Side-chain swaps in a nanobody against an Exiguobacterium putative quinol monooxygenase

The site on this putative quinol monooxygenase from Exiguobacterium posed a mixed chemical problem. Its helices and strands set hydrophobic side chains among charged and polar ones, so a binder had to cover greasy surface without stranding groups that need water or a hydrogen-bond partner. All structures and binding effects described here were predicted by computer, and none was measured at the bench.

Target sequence: MKMYALIGKLVTRSGNRDKLVSILSEAAKEVGGIAGCEAYRVHVSLDEPDTVFVYEVWKSEETHQASLTIPEVKAYIDQARPILENVERIATLELRS

Starting nanobody: QVQLVESGGGLVQPGGSLRLSCAASGFTSSINFSSWVRQAPGEGFEWVSSISKRGKTVDGDSAKGRFTTSRDDAKNTLYLQMSNLQPEDTGVYYCATLELKNDFDLDLSWGQGTQVTVSS

The two are predicted to dock like this:
């Protein structure tokens, strides 16, 4: 089984980092319960004050895509969108150990 | 805009079978990834099964080899064949389609749902 991982970088509008962390922490509880989700971890950048990183591990790319079709996940995305300046997938990874 | 209409739900006894259909219309030539998702009364949504544009299926825990997702590209229709249905499978079943443009820029459509009731 090849685990699929990704790292997302989310830059908020100035002063909104902790609000984004709150939204994503609630999303992590929901997403962590989805079949195929092995990890969903929210990190703040120690270098950039408005930047959050999310590390996700899924059983496959398809299980990650499936999660995006769930209404609650869409709702969290919609909550986050107004406070985001930029979103970038900085790595797509295959777990080897 | 993609419009999705589910059908095929109904009342069935435990151990029975149903085939759900999801007809897609409108902007259908670029439907990429598709899912069946369900919601039991008073509960959140549960992912049931998905099929990729290339036809690879992935199943949630509830499907457990009992459900088969397929699609007929000529008819722009998705199917969920359900067998050995149990009372815990009761709920509204929705089909959804995803066209991923980039991270956080998702084109998602859901249908109105079809009721499946498994009475004990």
């Amino acid at each position: 089984m090849k685990m699929y991982a990704l790292i997302g970088k989310l830059v908020t509008r100035s002063g909104n980092r902790d609000k984004l962390v709150s939204i994503l922490s609630e999303a992590a509880k929901e997403v962590g319960g989805i079949a195929g989700c092995e990890a969903y971890r929210v990190h703040v950048s120690l270098d950039e004050p408005d930047t959050v990183f999310v590390y996700e591990v899924w059983k496959s790319e398809e299980t990650h895509q499936a999660s995006l079709t769930i209404p609650e996940v869409k709702a969290y995305i919609d909550q986050a969108r107004p406070i985001l300046e930029n979103v970038e997938r900085i790595a797509t990874l295959e777990l080897r150990s | 805009q993609v419009q999705l209409v589910e059908s095929g739900g109904g009342l069935v006894q435990p151990g029975g079978s149903l085939r759900l259909s999801c007809a897609a219309s409108g902007f259908t030539s670029s439907i990429n990834f598709s899912s069946w998702v369900r919601q039991a009364p008073g509960e959140g949504f549960e992912w049931v099964s998905s099929i990729s544009k290339r036809g690879k299926t992935v199943d949630g825990d509830s499907a457990k080899g009992r459900f088969t997702t397929s699609r007929d590209d000529a008819k722009n229709t998705l199917y969920l064949q359900m067998s050995n249905l149990q009372p815990e499978d009761t709920g509204v079943y929705y089909c959804a389609t995803l066209e991923l443009k980039n991270d956080f820029d998702l084109d998602l459509s859901w249908g109105q749902g079809t009721q499946v009731t498994v009475s004990s």

Numbering runs sequentially along each chain rather than by an antibody scheme. Every swap was in the nanobody, and each trial was made from and compared with the parent sequence, meaning the best design up to that point. At the start, CDR1, CDR2 and several framework aromatics lay against the target's helical stretch from E62 to K74, while CDR3 reached across to its strands.

Trial 1 made the CDR1 swap S35I and was far inferior by the score. The serine had rested against target T69 and hydrogen-bonded to it, whereas the variant had no reliable binding pose. Isoleucine removes the hydroxyl and adds branched bulk, and either change may have spoiled a close polar fit.

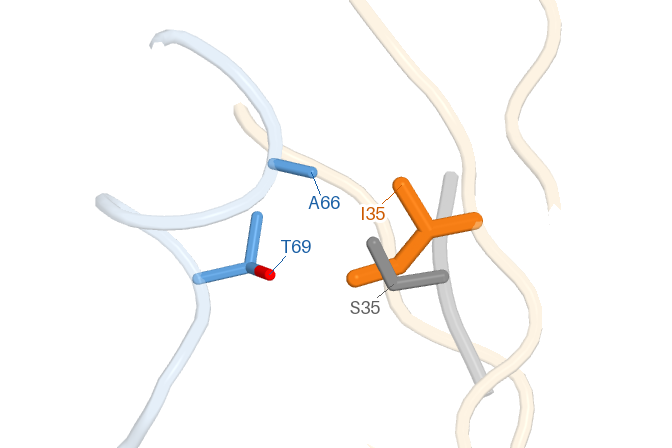
S35I is shown near target A66 and T69, with the old side chain gray, the new one orange and target residues blue. Each close-up shows one of several predicted models, with close polar atoms joined by dashes; the discussion ignores those that don't recur across predictions.

Trial 2 paired F33L in CDR1 with K101Y in CDR3, and the modelled interaction got stronger. Leucine covered the same target residues as phenylalanine, E62, Q65 and A66, while position 101 had no lasting contact in either form. Binder L106 picked up target K74, and binder L98 let go of target T69. These small shifts did not reveal which swap helped. Both entered the parent sequence.

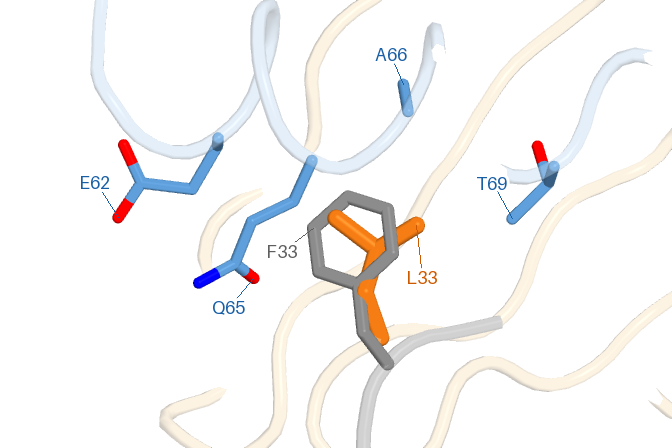
F33L is shown with target E62, Q65, A66 and T69.

In trial 3, L33V and F104V gave a much weaker modelled interaction. V33 reached only target Q65. In CDR3, F104 had nestled among target L10, I77, L84 and V87; valine kept the backbone hydrogen bond to target R81 but, of those four, touched only V87. Both shorter side chains probably left surface uncovered.

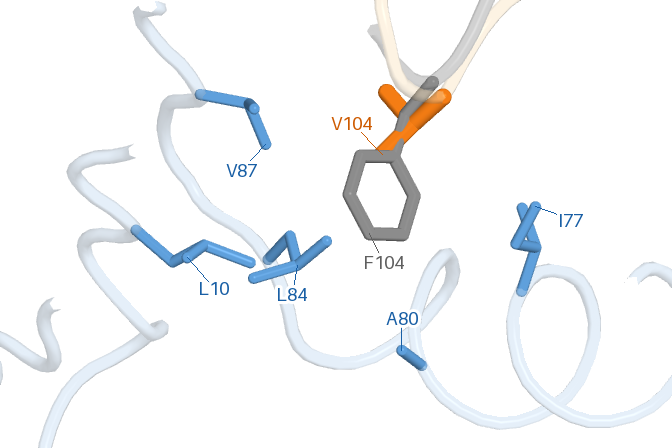
F104V is shown with target L10, I77, A80, L84 and V87.

Trial 4 combined N32S with L33R and came out far inferior by the score. Binder N32 had only grazed target Q65, while L33 had lain across target E62, Q65 and A66. Arginine might in principle pair with E62, but no dependable pose emerged, so neither swap could be singled out.

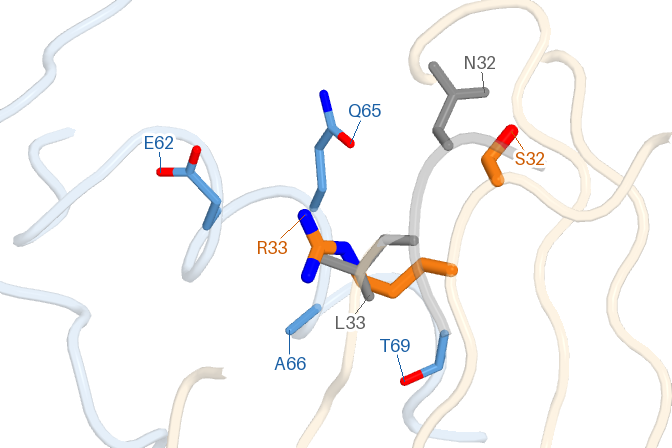
L33R and N32S are shown with target E62, Q65, A66 and T69.

Trial 5, L108I in CDR3, was superior by the score. Leucine had touched target T69 and K74, and isoleucine touched only K74. The gain therefore came with no added contact at this position; branching closer to the backbone may have suited the space beside the lysine's hydrocarbon stem. I108 joined the parent sequence.

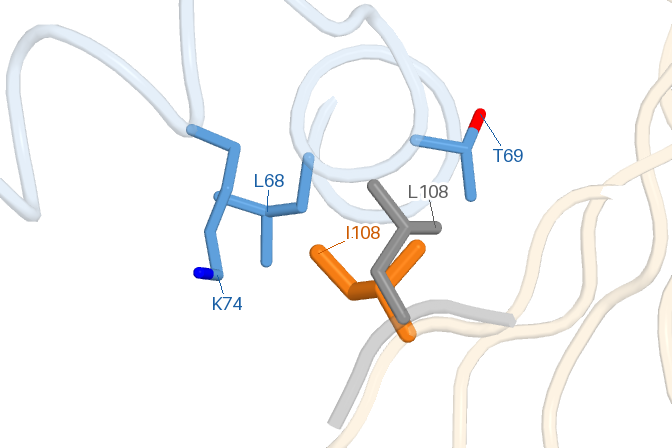
L108I is shown with target L68, T69 and K74.

With L33F and F104M in trial 6, the modelled interaction got much weaker. The restored F33 met the same target residues as leucine. F104, which in this parent lay against target V87 and E88, became a methionine touching only V87, and binder L98 lost target Q65. Trading a rigid ring for a flexible chain was a plausible cost, though the reversal at 33 may also have contributed.

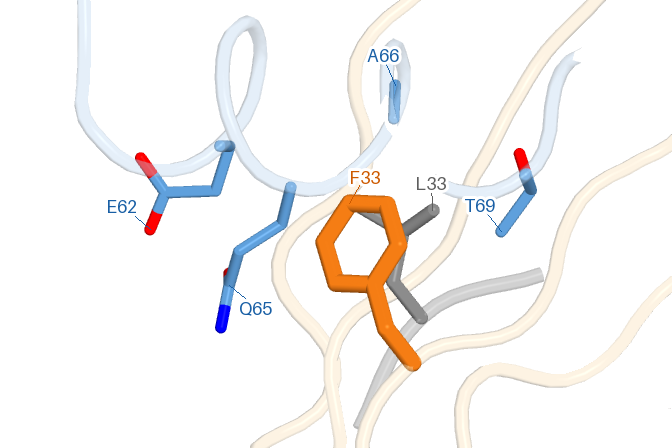
L33F is shown with target E62, Q65, A66 and T69.

Trial 7 introduced L100I and D103E in CDR3, a pair far inferior by the score. Both improved on faint contacts: I100 settled against target Q65, and the longer E103 formed a salt bridge with target R89. However, binder S35 lost its hold on target T69, hydrogen bond included, and binder L33 lost target E62. The local gains seemed to come at the expense of CDR1's seating.

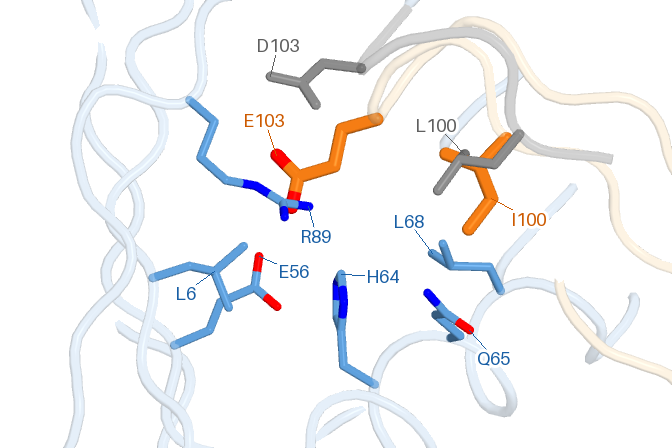
D103E and L100I are shown with target L6, E56, H64, Q65, L68 and R89, the old binder overlaid on the new pose.

S35D and L106V, in trial 8, made the modelled interaction much weaker. The variant could not be placed on the target with confidence. Binder L106 had only brushed target L68, whereas S35 had been hydrogen-bonded to target T69. Aspartate can accept hydrogen bonds, but burying its charge there may have been costly.

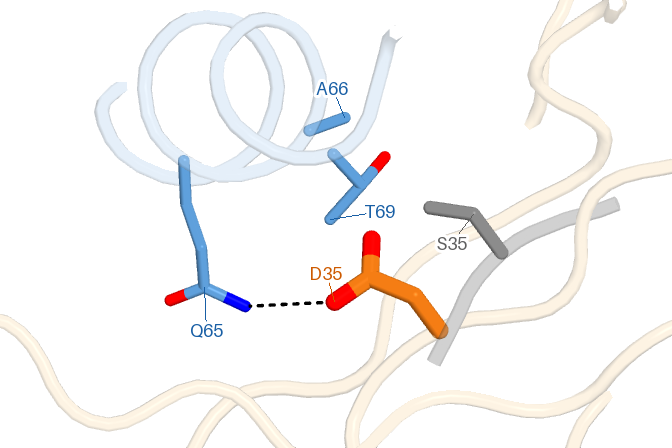
S35D is shown with target Q65, A66 and T69.

Trial 9 tested I108F alone, and it was far inferior by the score. The ring kept target K74 and added target T69, while binder F104 lost target E88. Together with trial 5, this suggested that extra reach at 108 was no benefit and that bulk there could disturb the rest of CDR3.

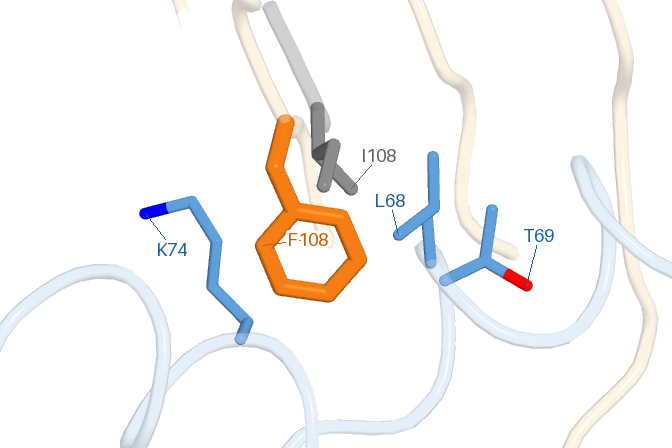
I108F is shown with target L68, T69 and K74.

In trial 10, D103Y and I108V strengthened the modelled interaction. D103 had hardly reached target R89, but tyrosine spread over target L6, G8, L10, V54, E56, E88 and R89 and hydrogen-bonded to E56. A ring with a polar tip suits such a strand surface, hydrophobic with an acid alongside. V108 simply kept target K74. Binder N102 gained a hydrogen bond to the backbone of target R89, binder L100 met target L68, and binder F104 moved from target V87 and E88 toward L10. Tyrosine looked like the main contributor, although it was not tested alone. Both swaps passed into the parent sequence.

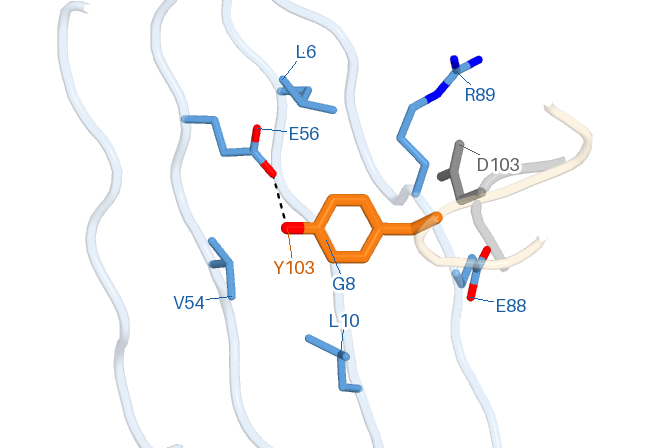
D103Y is shown with target L6, G8, L10, V54, E56, E88 and R89, the old binder overlaid on the new pose.

Trial 11 joined V58D in CDR2 to L100F and was inferior by the score. Valine had leaned on target E62 and T63; aspartate instead made a salt bridge with target K59 and a hydrogen bond to T63. F100 stayed on target L68, and binder Y103 exchanged target E88 for V87. The new polar pairs may not have repaid the lost packing, or the larger ring may have nudged CDR3.

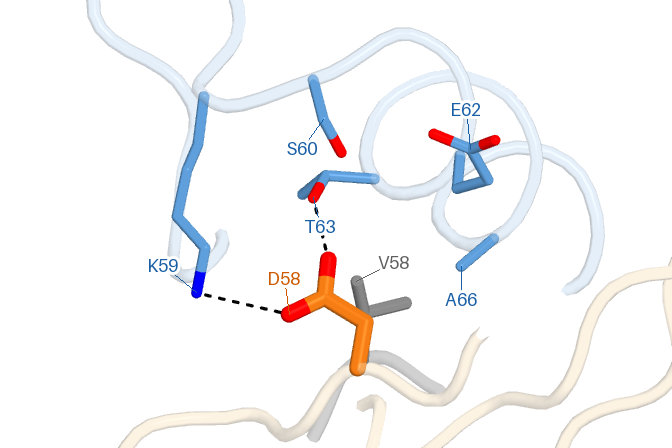
V58D is shown with target K59, S60, E62, T63 and A66.

The swaps in trial 12 were S35M and N102Y, and the modelled interaction got much weaker. No trustworthy pose was found. Each swap enlarged a residue that had made a hydrogen bond, S35 to target T69 and N102 to the backbone of target R89, so either could have been responsible.

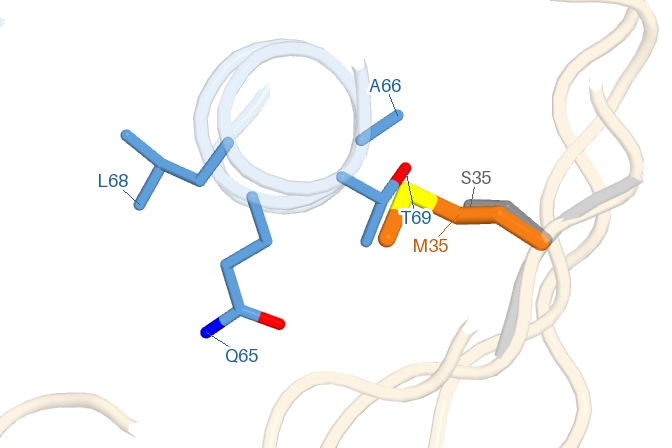
S35M is shown with target Q65, A66, L68 and T69, the variant overlaid on the earlier design's pose.

Trial 13, S35R with S50G in CDR2, proved far inferior by the score. Arginine still hydrogen-bonded to target T69 and added a bond to the backbone of target A66, while glycine gave up a marginal touch on A66. Binder framework residue F45 lost its packing and backbone hydrogen bond with target E72, and binder A96 lost target T69. A hydrogen bond from 35 was apparently not enough, and the long side chain may have displaced its neighbours.

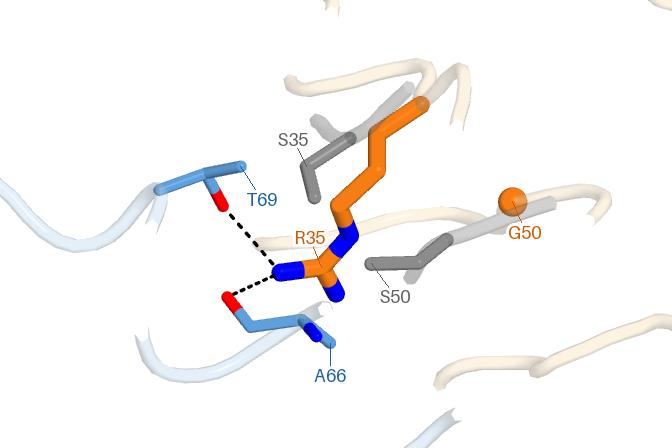
S35R and S50G are shown with target A66 and T69.

For trial 14, S35H and L98F, the modelled interaction was much weaker. Rings replaced the serine on target T69 and the CDR3 leucine on target Q65 and L68, and the pose became uncertain. Crowding against that helix was a reasonable guess, since every replacement tried at 35 had been larger than serine and had fared badly.

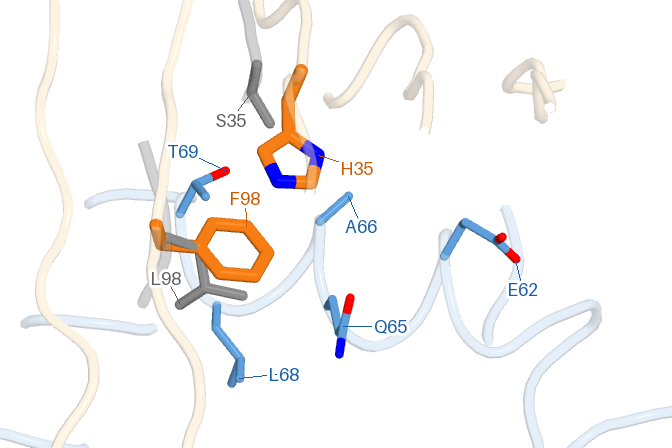
L98F and S35H are shown with target E62, Q65, A66, L68 and T69.

Trial 15 brought together S52K in CDR2 and V108N, which were far inferior by the score. Binder S52 had sat at the fringe of target E62, and V108 against target K74. Lysine offered a complementary charge and asparagine removed a nonpolar surface, but without a credible pose their effects could not be separated.

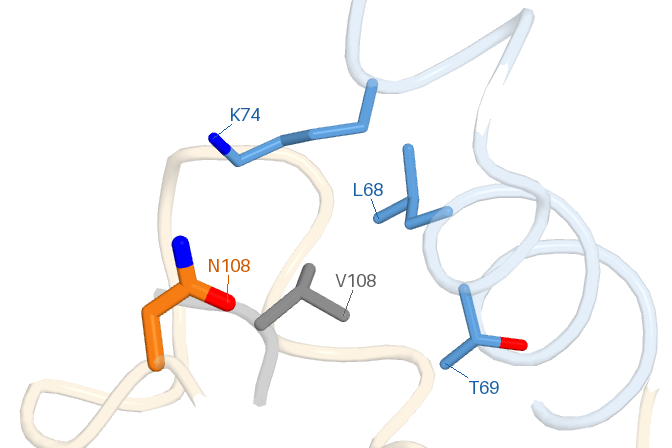
V108N is shown with target L68, T69 and K74, the variant overlaid on the earlier design's pose.

V58I, in trial 16, left the modelled interaction essentially unchanged. Isoleucine kept target E62 and lost T63. The position seemed to tolerate an extra carbon without profiting from it, and the parent sequence retained valine.

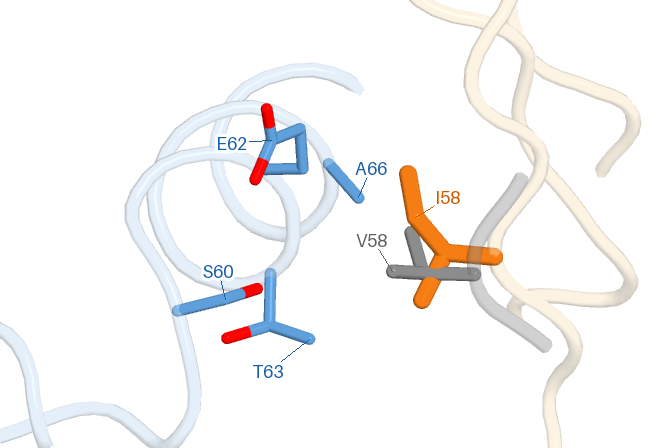
V58I is shown with target S60, E62, T63 and A66.

Trial 17 made Y103W and F104E, and the modelled interaction got weaker. Tryptophan touched only target V87, E88 and R89, forfeiting tyrosine's reach across the strands and its bond to target E56. F104 had by now been seated among target L10, L24, I77 and A80, whereas glutamate touched only V87. The larger ring probably fitted poorly, and a carboxylate is ill suited to a hydrophobic pocket.

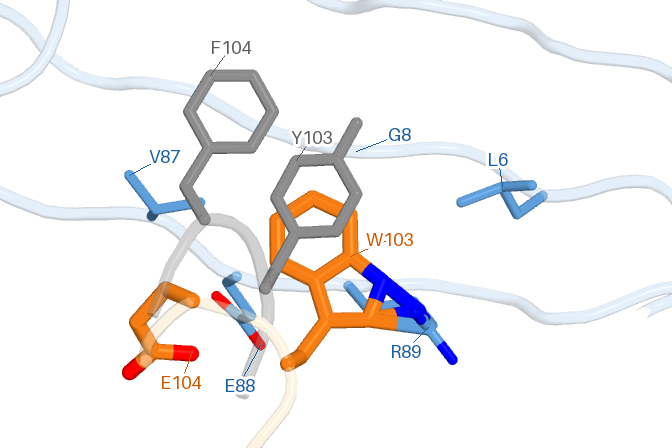
Y103W and F104E are shown with target L6, G8, V87, E88 and R89, the old binder overlaid on the new pose.

In trial 18, F104Y with V108Y was far inferior by the score. Y104 kept target L10 and I77, added V87 and hydrogen-bonded to target Y40, but lost L24, A80 and the backbone bond to R81. Y108 remained on target K74, while binder W110 lost that contact. The hydroxyl may have reseated the ring at 104, and an aromatic at 108 had already been unfavorable by itself.

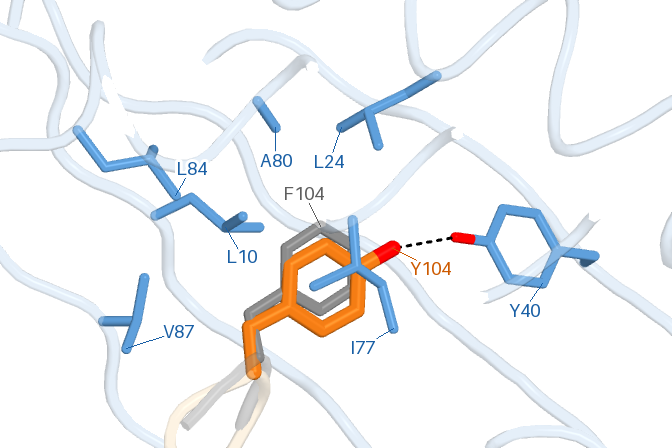
F104Y is shown with target L10, L24, Y40, I77, A80, L84 and V87.

Trial 19 was the single swap F104R, and it weakened the modelled interaction. Arginine left the pocket formed by target L10, L24, I77 and A80 and touched only V87. Binder N102 also lost its bond to target R89, binder L100 lost target L68, and binder Y103 lost target L6. This suggested that the buried phenylalanine helped hold the surrounding loop in place.

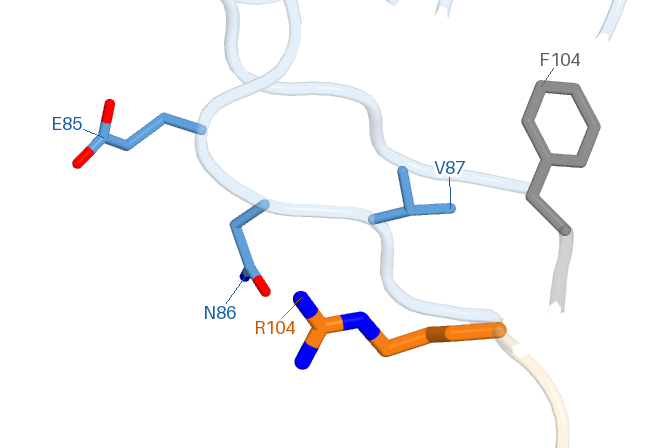
F104R is shown with target E85, N86 and V87, the old binder overlaid on the new pose.

The best design overall was the parent sequence from trial 10, carrying F33L, K101Y, D103Y and L108V relative to the start. It was far superior to the starting nanobody by the score, and its interface was predicted with confidence.

Final nanobody: QVQLVESGGGLVQPGGSLRLSCAASGFTSSINLSSWVRQAPGEGFEWVSSISKRGKTVDGDSAKGRFTTSRDDAKNTLYLQMSNLQPEDTGVYYCATLELYNYFDLDVSWGQGTQVTVSS

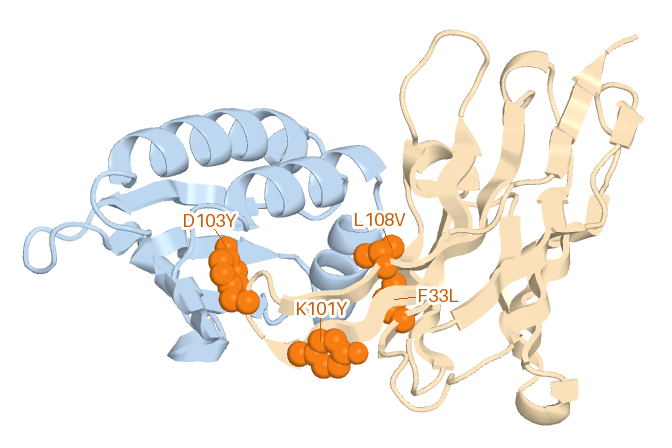
The whole final complex is shown with the target pale blue, the binder pale orange and the side chains that differ from the start as orange spheres.

For this target, the predictions favored two neighbouring aromatics in CDR3: tyrosine at 103, lying across the strands and bonding to target E56, and phenylalanine at 104, filling the pocket of target L10, L24, I77 and A80. Along the helices they favored a small serine at 35, bonded to target T69, and a compact branched side chain at 108 against target K74. The best design also used aliphatic residues at 33, 58, 98, 100 and 106, N102 against the backbone of target R89, and a salt bridge from K56 to target E62. Framework F45, W47 and W110 supported the interface throughout the target's A66 to K74 stretch, but were never varied.

The predictions argued against anything larger than serine at 35, rings at 108 and charge at 104, with the caution that many of these swaps were tested only in pairs. New salt bridges and hydrogen bonds did not ensure stronger predicted binding, particularly when established contacts elsewhere were lost.